The target is a bacterial type II toxin-antitoxin system RelE/ParE family toxin.

Target sequence: MNHHILFTPQALEDLAQLDTPVAKRIIEKIQWLAEHLDQIQPETLTGAFANLYKLRVGHWRILYTIDAAQSQLTIHVIAHRRNVYKT

Starting minibinder: SEAEKEALFRKFEKLYRIGKEVAEERGADVPGFLRPLVRSMEEIAERRGVDEEDFRRLIAYLRRKYR

Computed backbone of the complex, before any changes:
């Protein structure tokens, strides 16, 4: 199943603030995720919101949702690992 | 405002360039690889009230500059 990627305004802003090498690694891993989503077990974010998952890229975490009906992968936030577990 | 649009468009250009570099480094089809990014930019521009023609002119410019 092919998933297409969508970035929220927050996610694009987060990417724009990153150093270019970091942004490249994250874009590459997001593309990998879209291609392999059927083969992985997505990791839920702490606190168990339905359909909110996290992808780990070095010290960075990418929060995303999946809409299986639309084959859509939506990237919501890209943050340093120390910022992901805030209430 | 015009300043907010210009700041947004500078961010779009940075990300377009980065996306193109990633596509080239991976040997991917550049237009296909960039399509999701451009679609996301378009949705953001619409939400911000950016004139559709201004956005289309930006994308045309980026495609020429980073051909």
């Amino acid at each position: 199943m092919n998933h297409h990627i969508l970035f929220t305004p927050q996610a694009l802003e987060d990417l724009a603030q990153l150093d270019t090498p970091v942004a490249k690694r994250i874009i590459e891993k997001i593309q990998w995720l879209a291609e392999h989503l059927d083969q992985i077990q997505p990791e839920t974010l702490t606190g168990a919101f339905a359909n909110l998952y996290k992808l780990r890229v070095g010290h960075w975490r990418i929060l995303y949702t999946i809409d299986a009906a639309q084959s859509q992968l939506t990237i919501h936030v890209i943050a340093h690992r120390r910022n992901v577990y805030k209430t | 405002s015009e300043a907010e649009k210009e700041a947004l468009f500078r961010k779009f250009e940075k990300l377009y360039r980065i996306g193109k570099e990633v596509a080239e480094e991976r040997g991917a089809d550049v237009p296909g690889f960039l399509r999701p990014l451009v679609r996301s930019m378009e949705e953001i521009a619409e939400r911000r009230g950016v004139d559709e023609e201004d956005f289309r002119r930006l994308i045309a410019y980026l495609r020429r500059k980073y051909r």

All structures and all gains or losses in binding described here were computed, and none was checked by experiment.

## Candidate 1: Phe12Ile and Leu15Gln

The starting design was the first template, meaning the best design so far. In its first helix, Phe12 had no lasting target contact, while Leu15 nestled against the target's Leu12, Leu15 and Ala16. Together, Phe12Ile and Leu15Gln were predicted to be severely damaging. No reliable bound arrangement emerged. A polar amide probably suited this hydrophobic patch poorly, although losing Phe12 could also have disturbed the binder's fold.

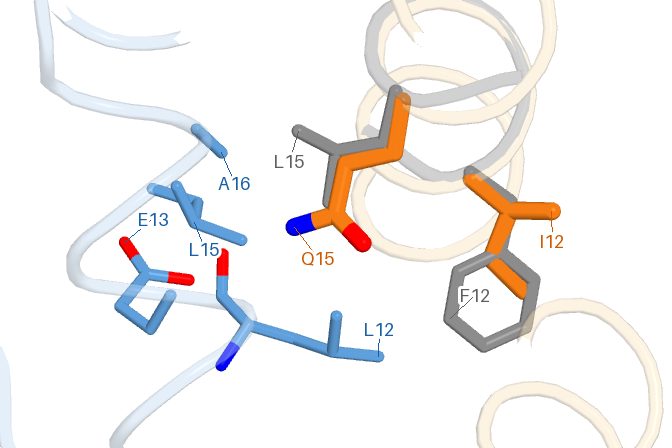
Leu15Gln and Phe12Ile laid onto the template's pose near target Leu12, Glu13, Leu15 and Ala16, with old side chains gray, new ones orange and target residues blue. The close-ups each come from a single predicted structure, whose polar contacts are dashed; the text goes by what most predictions agree on, which may be fewer bonds.

## Candidate 2: Glu21Tyr

Binder Glu21, which formed a salt bridge with target Lys24, became tyrosine. The prediction was for severe damage, and the binder could not be placed with confidence. Lost charge pairing and added bulk may both have contributed.

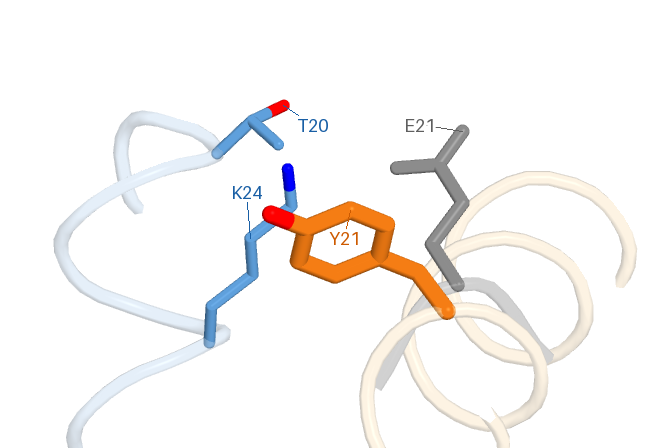
Glu21Tyr beside target Thr20 and Lys24.

## Candidate 3: Glu21Gln

Glutamine replaced the same partner of target Lys24, keeping its size but removing its charge. This swap was predicted to be damaging. Gln21 only grazed target Thr20 and Lys24, suggesting that the negative charge itself mattered.

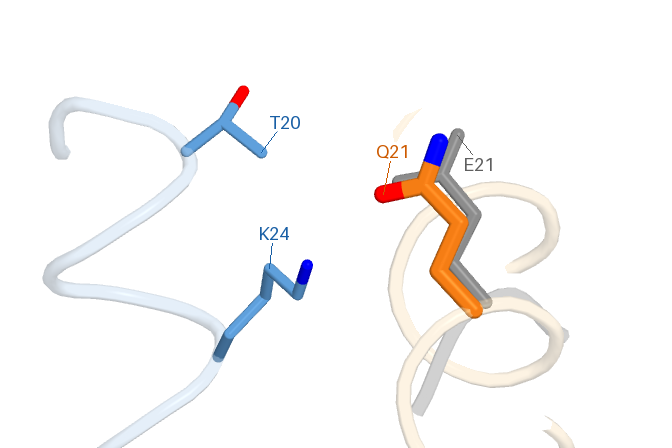
Glu21Gln beside target Thr20 and Lys24.

## Candidate 4: Lys14Glu

Binder Lys14 donated hydrogen bonds to the backbone of target Ala16 and Leu18. Reversing its charge was predicted to be tolerated. Glu14 gave up those bonds but leaned against target Thr20 and hydrogen-bonded to it, perhaps in compensation. Contacts also shifted elsewhere, and binder Lys11 lost its salt bridge to target Glu13. The template stayed.

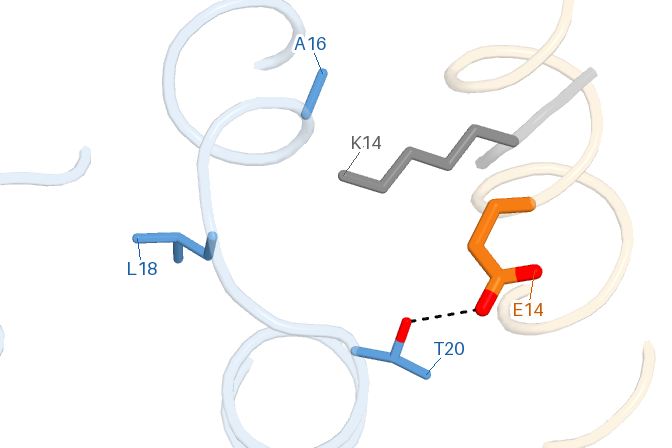
Lys14Glu with target Ala16, Leu18 and Thr20.

## Candidate 5: Glu21Asn and Arg26Pro

Asparagine replaced binder Glu21, the partner of target Lys24, and proline replaced Arg26, which brushed target Glu28 and Glu35. The pair was predicted to be highly damaging and gave no dependable complex. Either swap could have been responsible: asparagine cannot form the salt bridge, and proline tends to disrupt a helix.

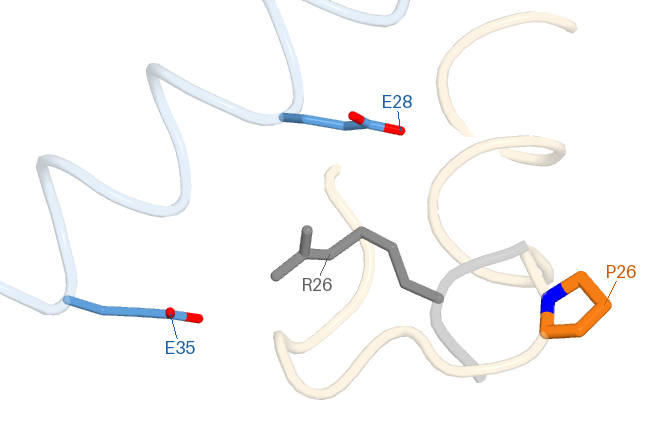
Arg26Pro laid onto the template's pose near target Glu28 and Glu35.

## Candidate 6: Lys14Arg

Binder Lys14, bonded to the backbone of target Ala16 and Leu18, became arginine. The swap was predicted to be advantageous, making this the new template. Arg14 kept those hydrogen bonds and added one to target Thr20, while binder Phe12 came against target Leu12. The broad guanidinium group can serve several acceptors at once, which may have helped.

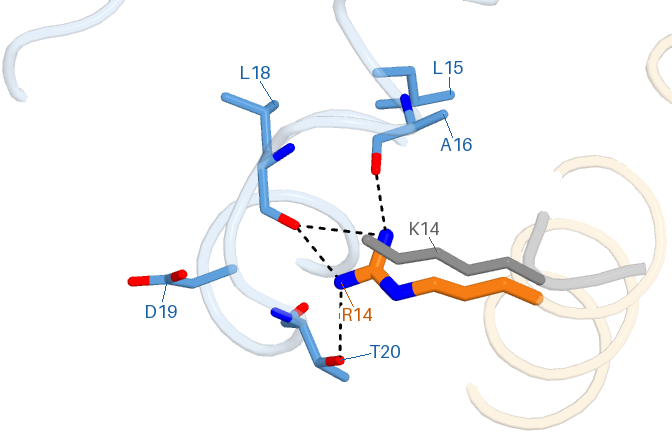
Lys14Arg with target Leu15, Ala16, Leu18, Asp19 and Thr20.

## Candidate 7: Arg26Gln and Phe33His

In this template, Arg26 formed a salt bridge with target Glu35, and Phe33, in the second helix, rested on target Ile27 and Gln31. Changing them to glutamine and histidine was predicted to be damaging. Gln26 hydrogen-bonded to target Gln31 instead, and His33 kept Gln31 but lost Ile27. The more polar ring may have covered hydrophobic surface less well, but the two swaps could not be separated.

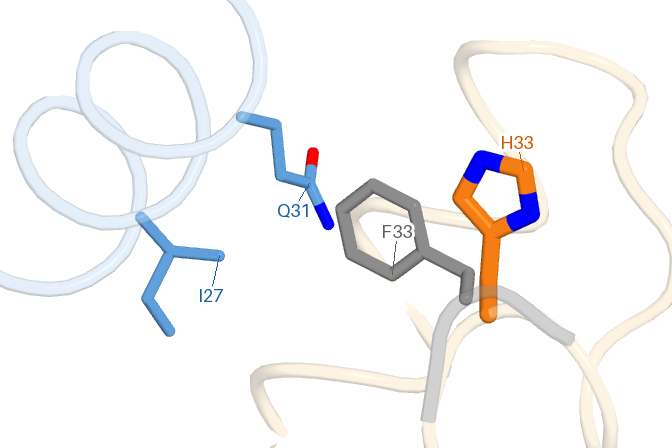
Phe33His beside target Ile27 and Gln31.

## Candidate 8: Pro36Arg

Arginine replaced binder Pro36, which lay against Ile5 on the target's N-terminal strand. Predicted to be advantageous, this candidate became the template. Arg36 lay along target His4 and hydrogen-bonded to it. Binder Ile18, Arg26 and Phe33 gained contact with target Ile27, Trp32 and Ile5, respectively, while Lys11 left target Glu13 and Phe12 left target Leu12. The longer reach probably helped, and removing proline may also have steadied the helix.

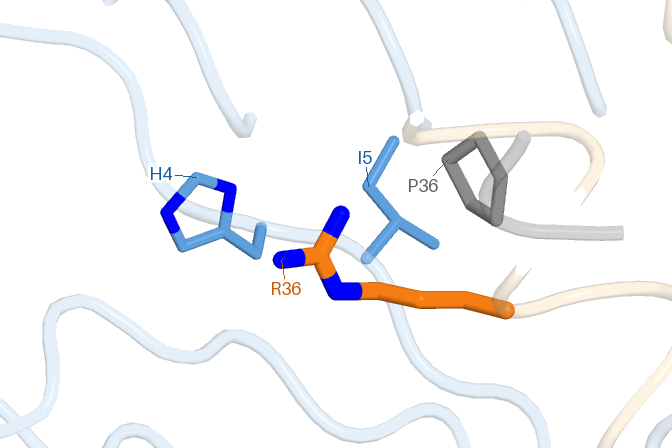
Pro36Arg beside target His4 and Ile5.

## Candidate 9: Ser40Thr and Val50Ile

Binder Ser40 touched target Phe7 and hydrogen-bonded to its backbone, whereas Val50 sat in a loop without persistent target contact. Ser40Thr and Val50Ile were jointly predicted to be advantageous, and both entered the template.

Thr40 kept the hydrogen bond and fitted against target Thr8, Pro9 and Leu12, while Ile50 remained off the interface. Binder Arg36 gained a bond to the backbone of target Ile5, and Met41 lost touch with target Leu12. Threonine's extra methyl group plausibly filled space beside the hydroxyl, though neither swap was tested alone.

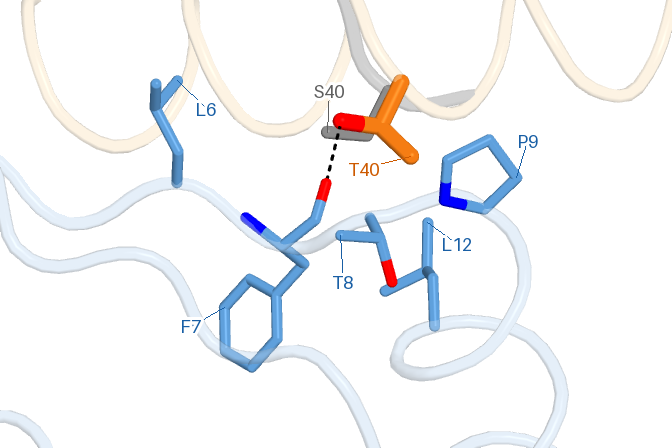
Ser40Thr with target Leu6, Phe7, Thr8, Pro9 and Leu12.

## Candidate 10: Ile44Val

Binder Ile44 contacted target Pro9, Leu12 and Glu13. Shortening it to valine was predicted to be tolerated, leaving the template unchanged. Val44 and binder Leu37 both lost target Leu12, but binder Met41 regained it, possibly making up the difference.

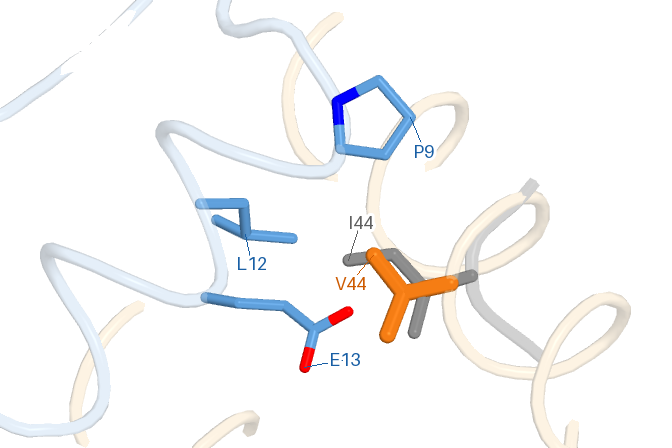
Ile44Val with target Pro9, Leu12 and Glu13.

## Candidate 11: Arg47Met

Methionine replaced binder Arg47, which leaned on target Pro9. The swap was predicted to be tolerated but was not kept. Met47 made the same contact, so the positive charge appeared unnecessary.

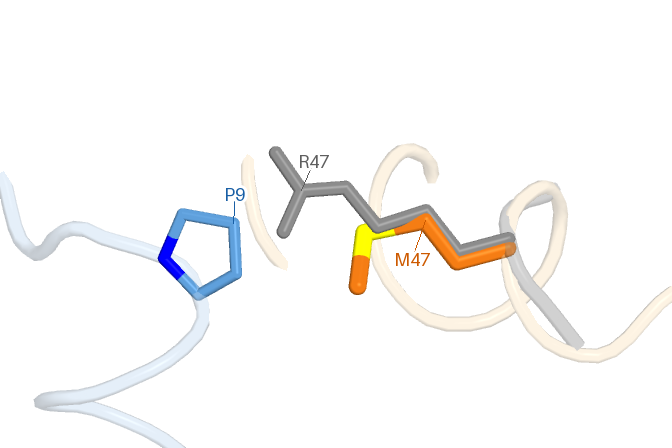
Arg47Met beside target Pro9.

## Candidate 12: Arg26Ser

Binder Arg26 now lay across target Gln31 and Trp32 and formed a salt bridge with Glu35. Cutting it back to serine was predicted to be tolerated, and the template stood. Ser26 retained only Gln31. Binder Ile18 also lost target Ile27, and Glu25 lost its salt bridge to target Lys24. The contacts did not explain why these losses cost so little.

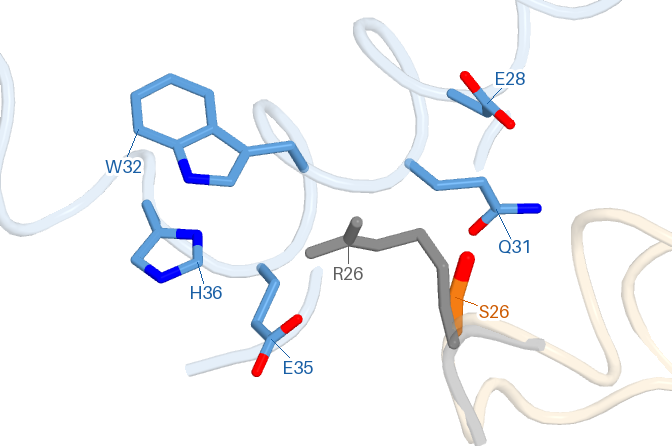
Arg26Ser with target Glu28, Gln31, Trp32, Glu35 and His36.

## Candidate 13: Arg14Lys

Binder Arg14, bonded to target Thr20 and the backbone of Ala16 and Leu18, reverted to lysine. In this template the reversal was predicted to be tolerated, though arginine was retained. Lys14 kept only the backbone bonds, and binder Thr40 lost target Thr8. Arginine's earlier advantage therefore seemed to depend on the surrounding design.

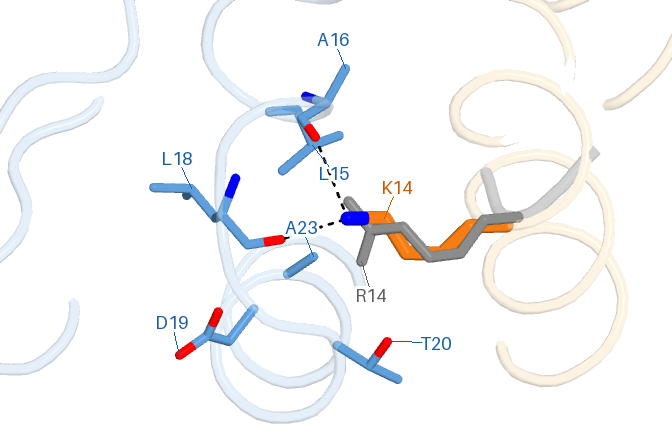
Arg14Lys with target Leu15, Ala16, Leu18, Asp19, Thr20 and Ala23.

## Candidate 14: Glu43Arg

Binder Glu43 touched target Pro9 and was changed to arginine. The prediction was that this would be tolerated, and the template did not change. Arg43 still met Pro9, probably through its carbon chain, which would make the sign of the charge unimportant.

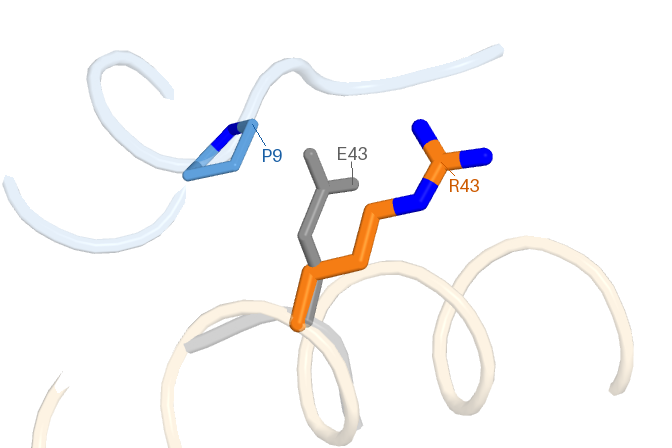
Glu43Arg beside target Pro9.

## Candidate 15: Arg26Lys

Lysine took over from binder Arg26, which contacted target Gln31, Trp32 and Glu35. This was predicted to be tolerated, without displacing the template. Lys26 lay against target Glu28 and Gln31 with no salt bridge. As with serine, the link to Glu35 seemed dispensable.

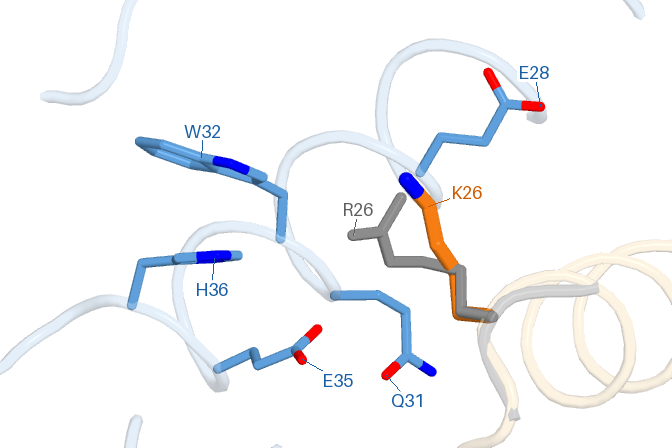
Arg26Lys with target Glu28, Gln31, Trp32, Glu35 and His36.

## Candidate 16: Gly19Ser

Binder Gly19, in marginal contact with target Ile27, became serine. The added side chain was predicted to be tolerated but was not carried forward. Ser19 likewise only skimmed Ile27, while binder Phe33 gained that residue and Thr40 lost target Thr8. There was apparently room for a small group, but little to gain.

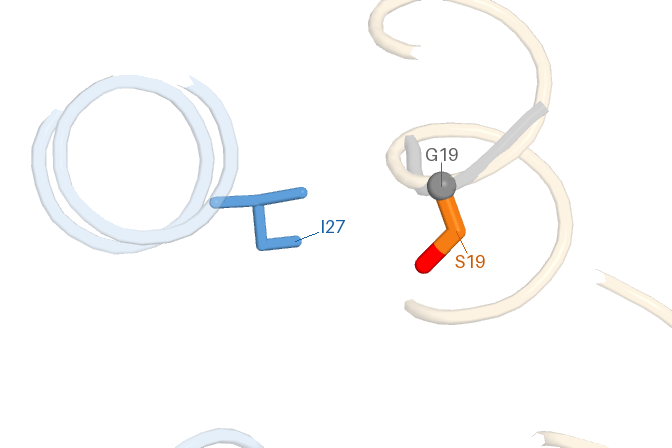
Gly19Ser beside target Ile27.

## Candidate 17: Arg47His

Histidine replaced binder Arg47 at its contact with target Pro9. The template remained, with the swap predicted to be tolerated. His47 made no sustained target contact, suggesting that this position contributed little.

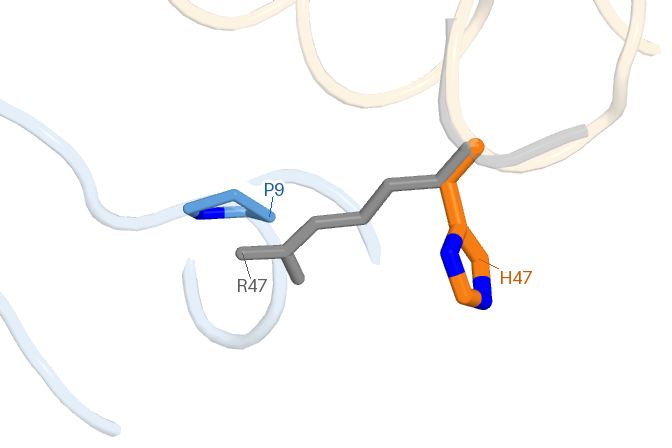
Arg47His near target Pro9.

## Candidate 18: Glu43Met

Binder Glu43, also resting on target Pro9, became methionine. This swap was predicted to be tolerated and was not adopted. Met43 preserved the contact. With acidic, basic and nonpolar residues faring alike, a long carbon chain seemed sufficient here.

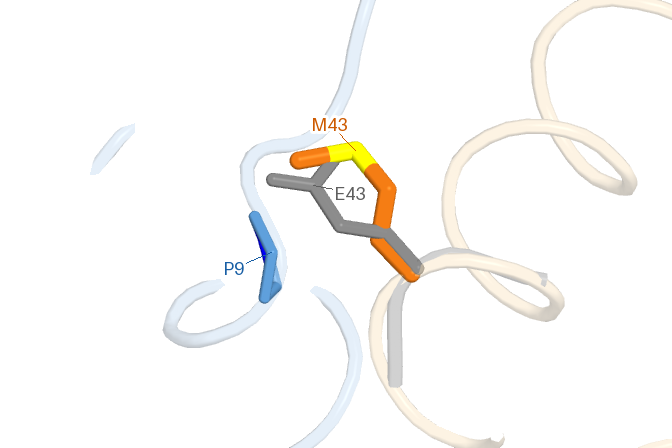
Glu43Met beside target Pro9.

## Candidate 19: Ile18Tyr and Leu37Val

Binder Ile18 sat against target Thr20, Lys24 and Ile27, and Leu37 against target Phe7 and Leu12. Swapping them for tyrosine and valine was predicted to be severely damaging. Tyr18 lost Ile27, and Val37 lost Leu12. Binder Arg14 also lost its bonds to the target backbone, and Glu25 its salt bridge to target Lys24. The bulky ring may have displaced the first helix, or valine may have left a gap under the second; neither was tested alone.

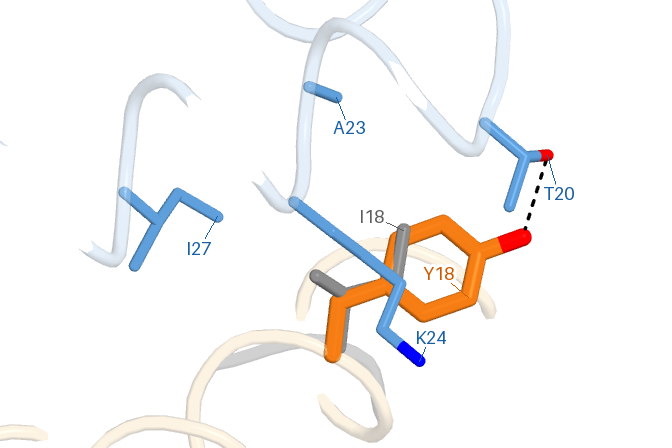
Ile18Tyr with target Thr20, Ala23, Lys24 and Ile27.

## What this target wants

The best design was candidate 9, carrying Lys14Arg, Pro36Arg, Ser40Thr and Val50Ile. Its interface was modelled with confidence, and it was predicted to bind far better than the start.

Final sequence: SEAEKEALFRKFERLYRIGKEVAEERGADVPGFLRRLVRTMEEIAERRGIDEEDFRRLIAYLRRKYR

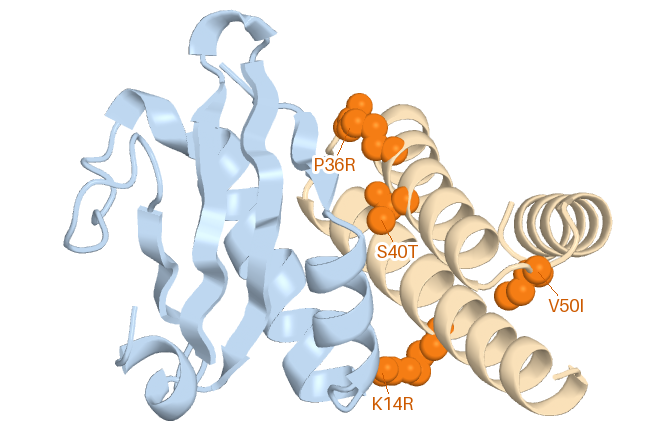
The final complex, with the target pale blue, the binder pale orange and side chains that differ from the start as orange spheres.

The predictions favored a hydrophobic center. Binder Leu15, Ile18 and Val22 covered a target surface including Leu12, Leu15, Ala16 and Ile27, while Phe33, Leu37 and Ile44 covered target Ile5, Phe7, Pro9 and Leu12. Valine sufficed at binder position 44. Polar residues at 15 or 33, a bulky ring at 18 and a shorter chain at 37 looked risky, although each was tried only alongside another swap.

Around that center, the predictions favored a negative charge at binder position 21 facing target Lys24, and a long hydrogen-bond donor at 36 reaching target His4 and the Ile5 backbone. Threonine at 40, adopted together with Ile50, combined a bond to the target's Phe7 backbone with close packing. Arginine or lysine suited binder position 14 in the final design.

Binder positions 43 and 47 accepted varied chemistry, 19 accepted serine, and 26 accepted serine or lysine, though proline there remained suspect. The clearest thing to avoid was removing the charge of binder Glu21, since every candidate that did so was predicted to bind worse.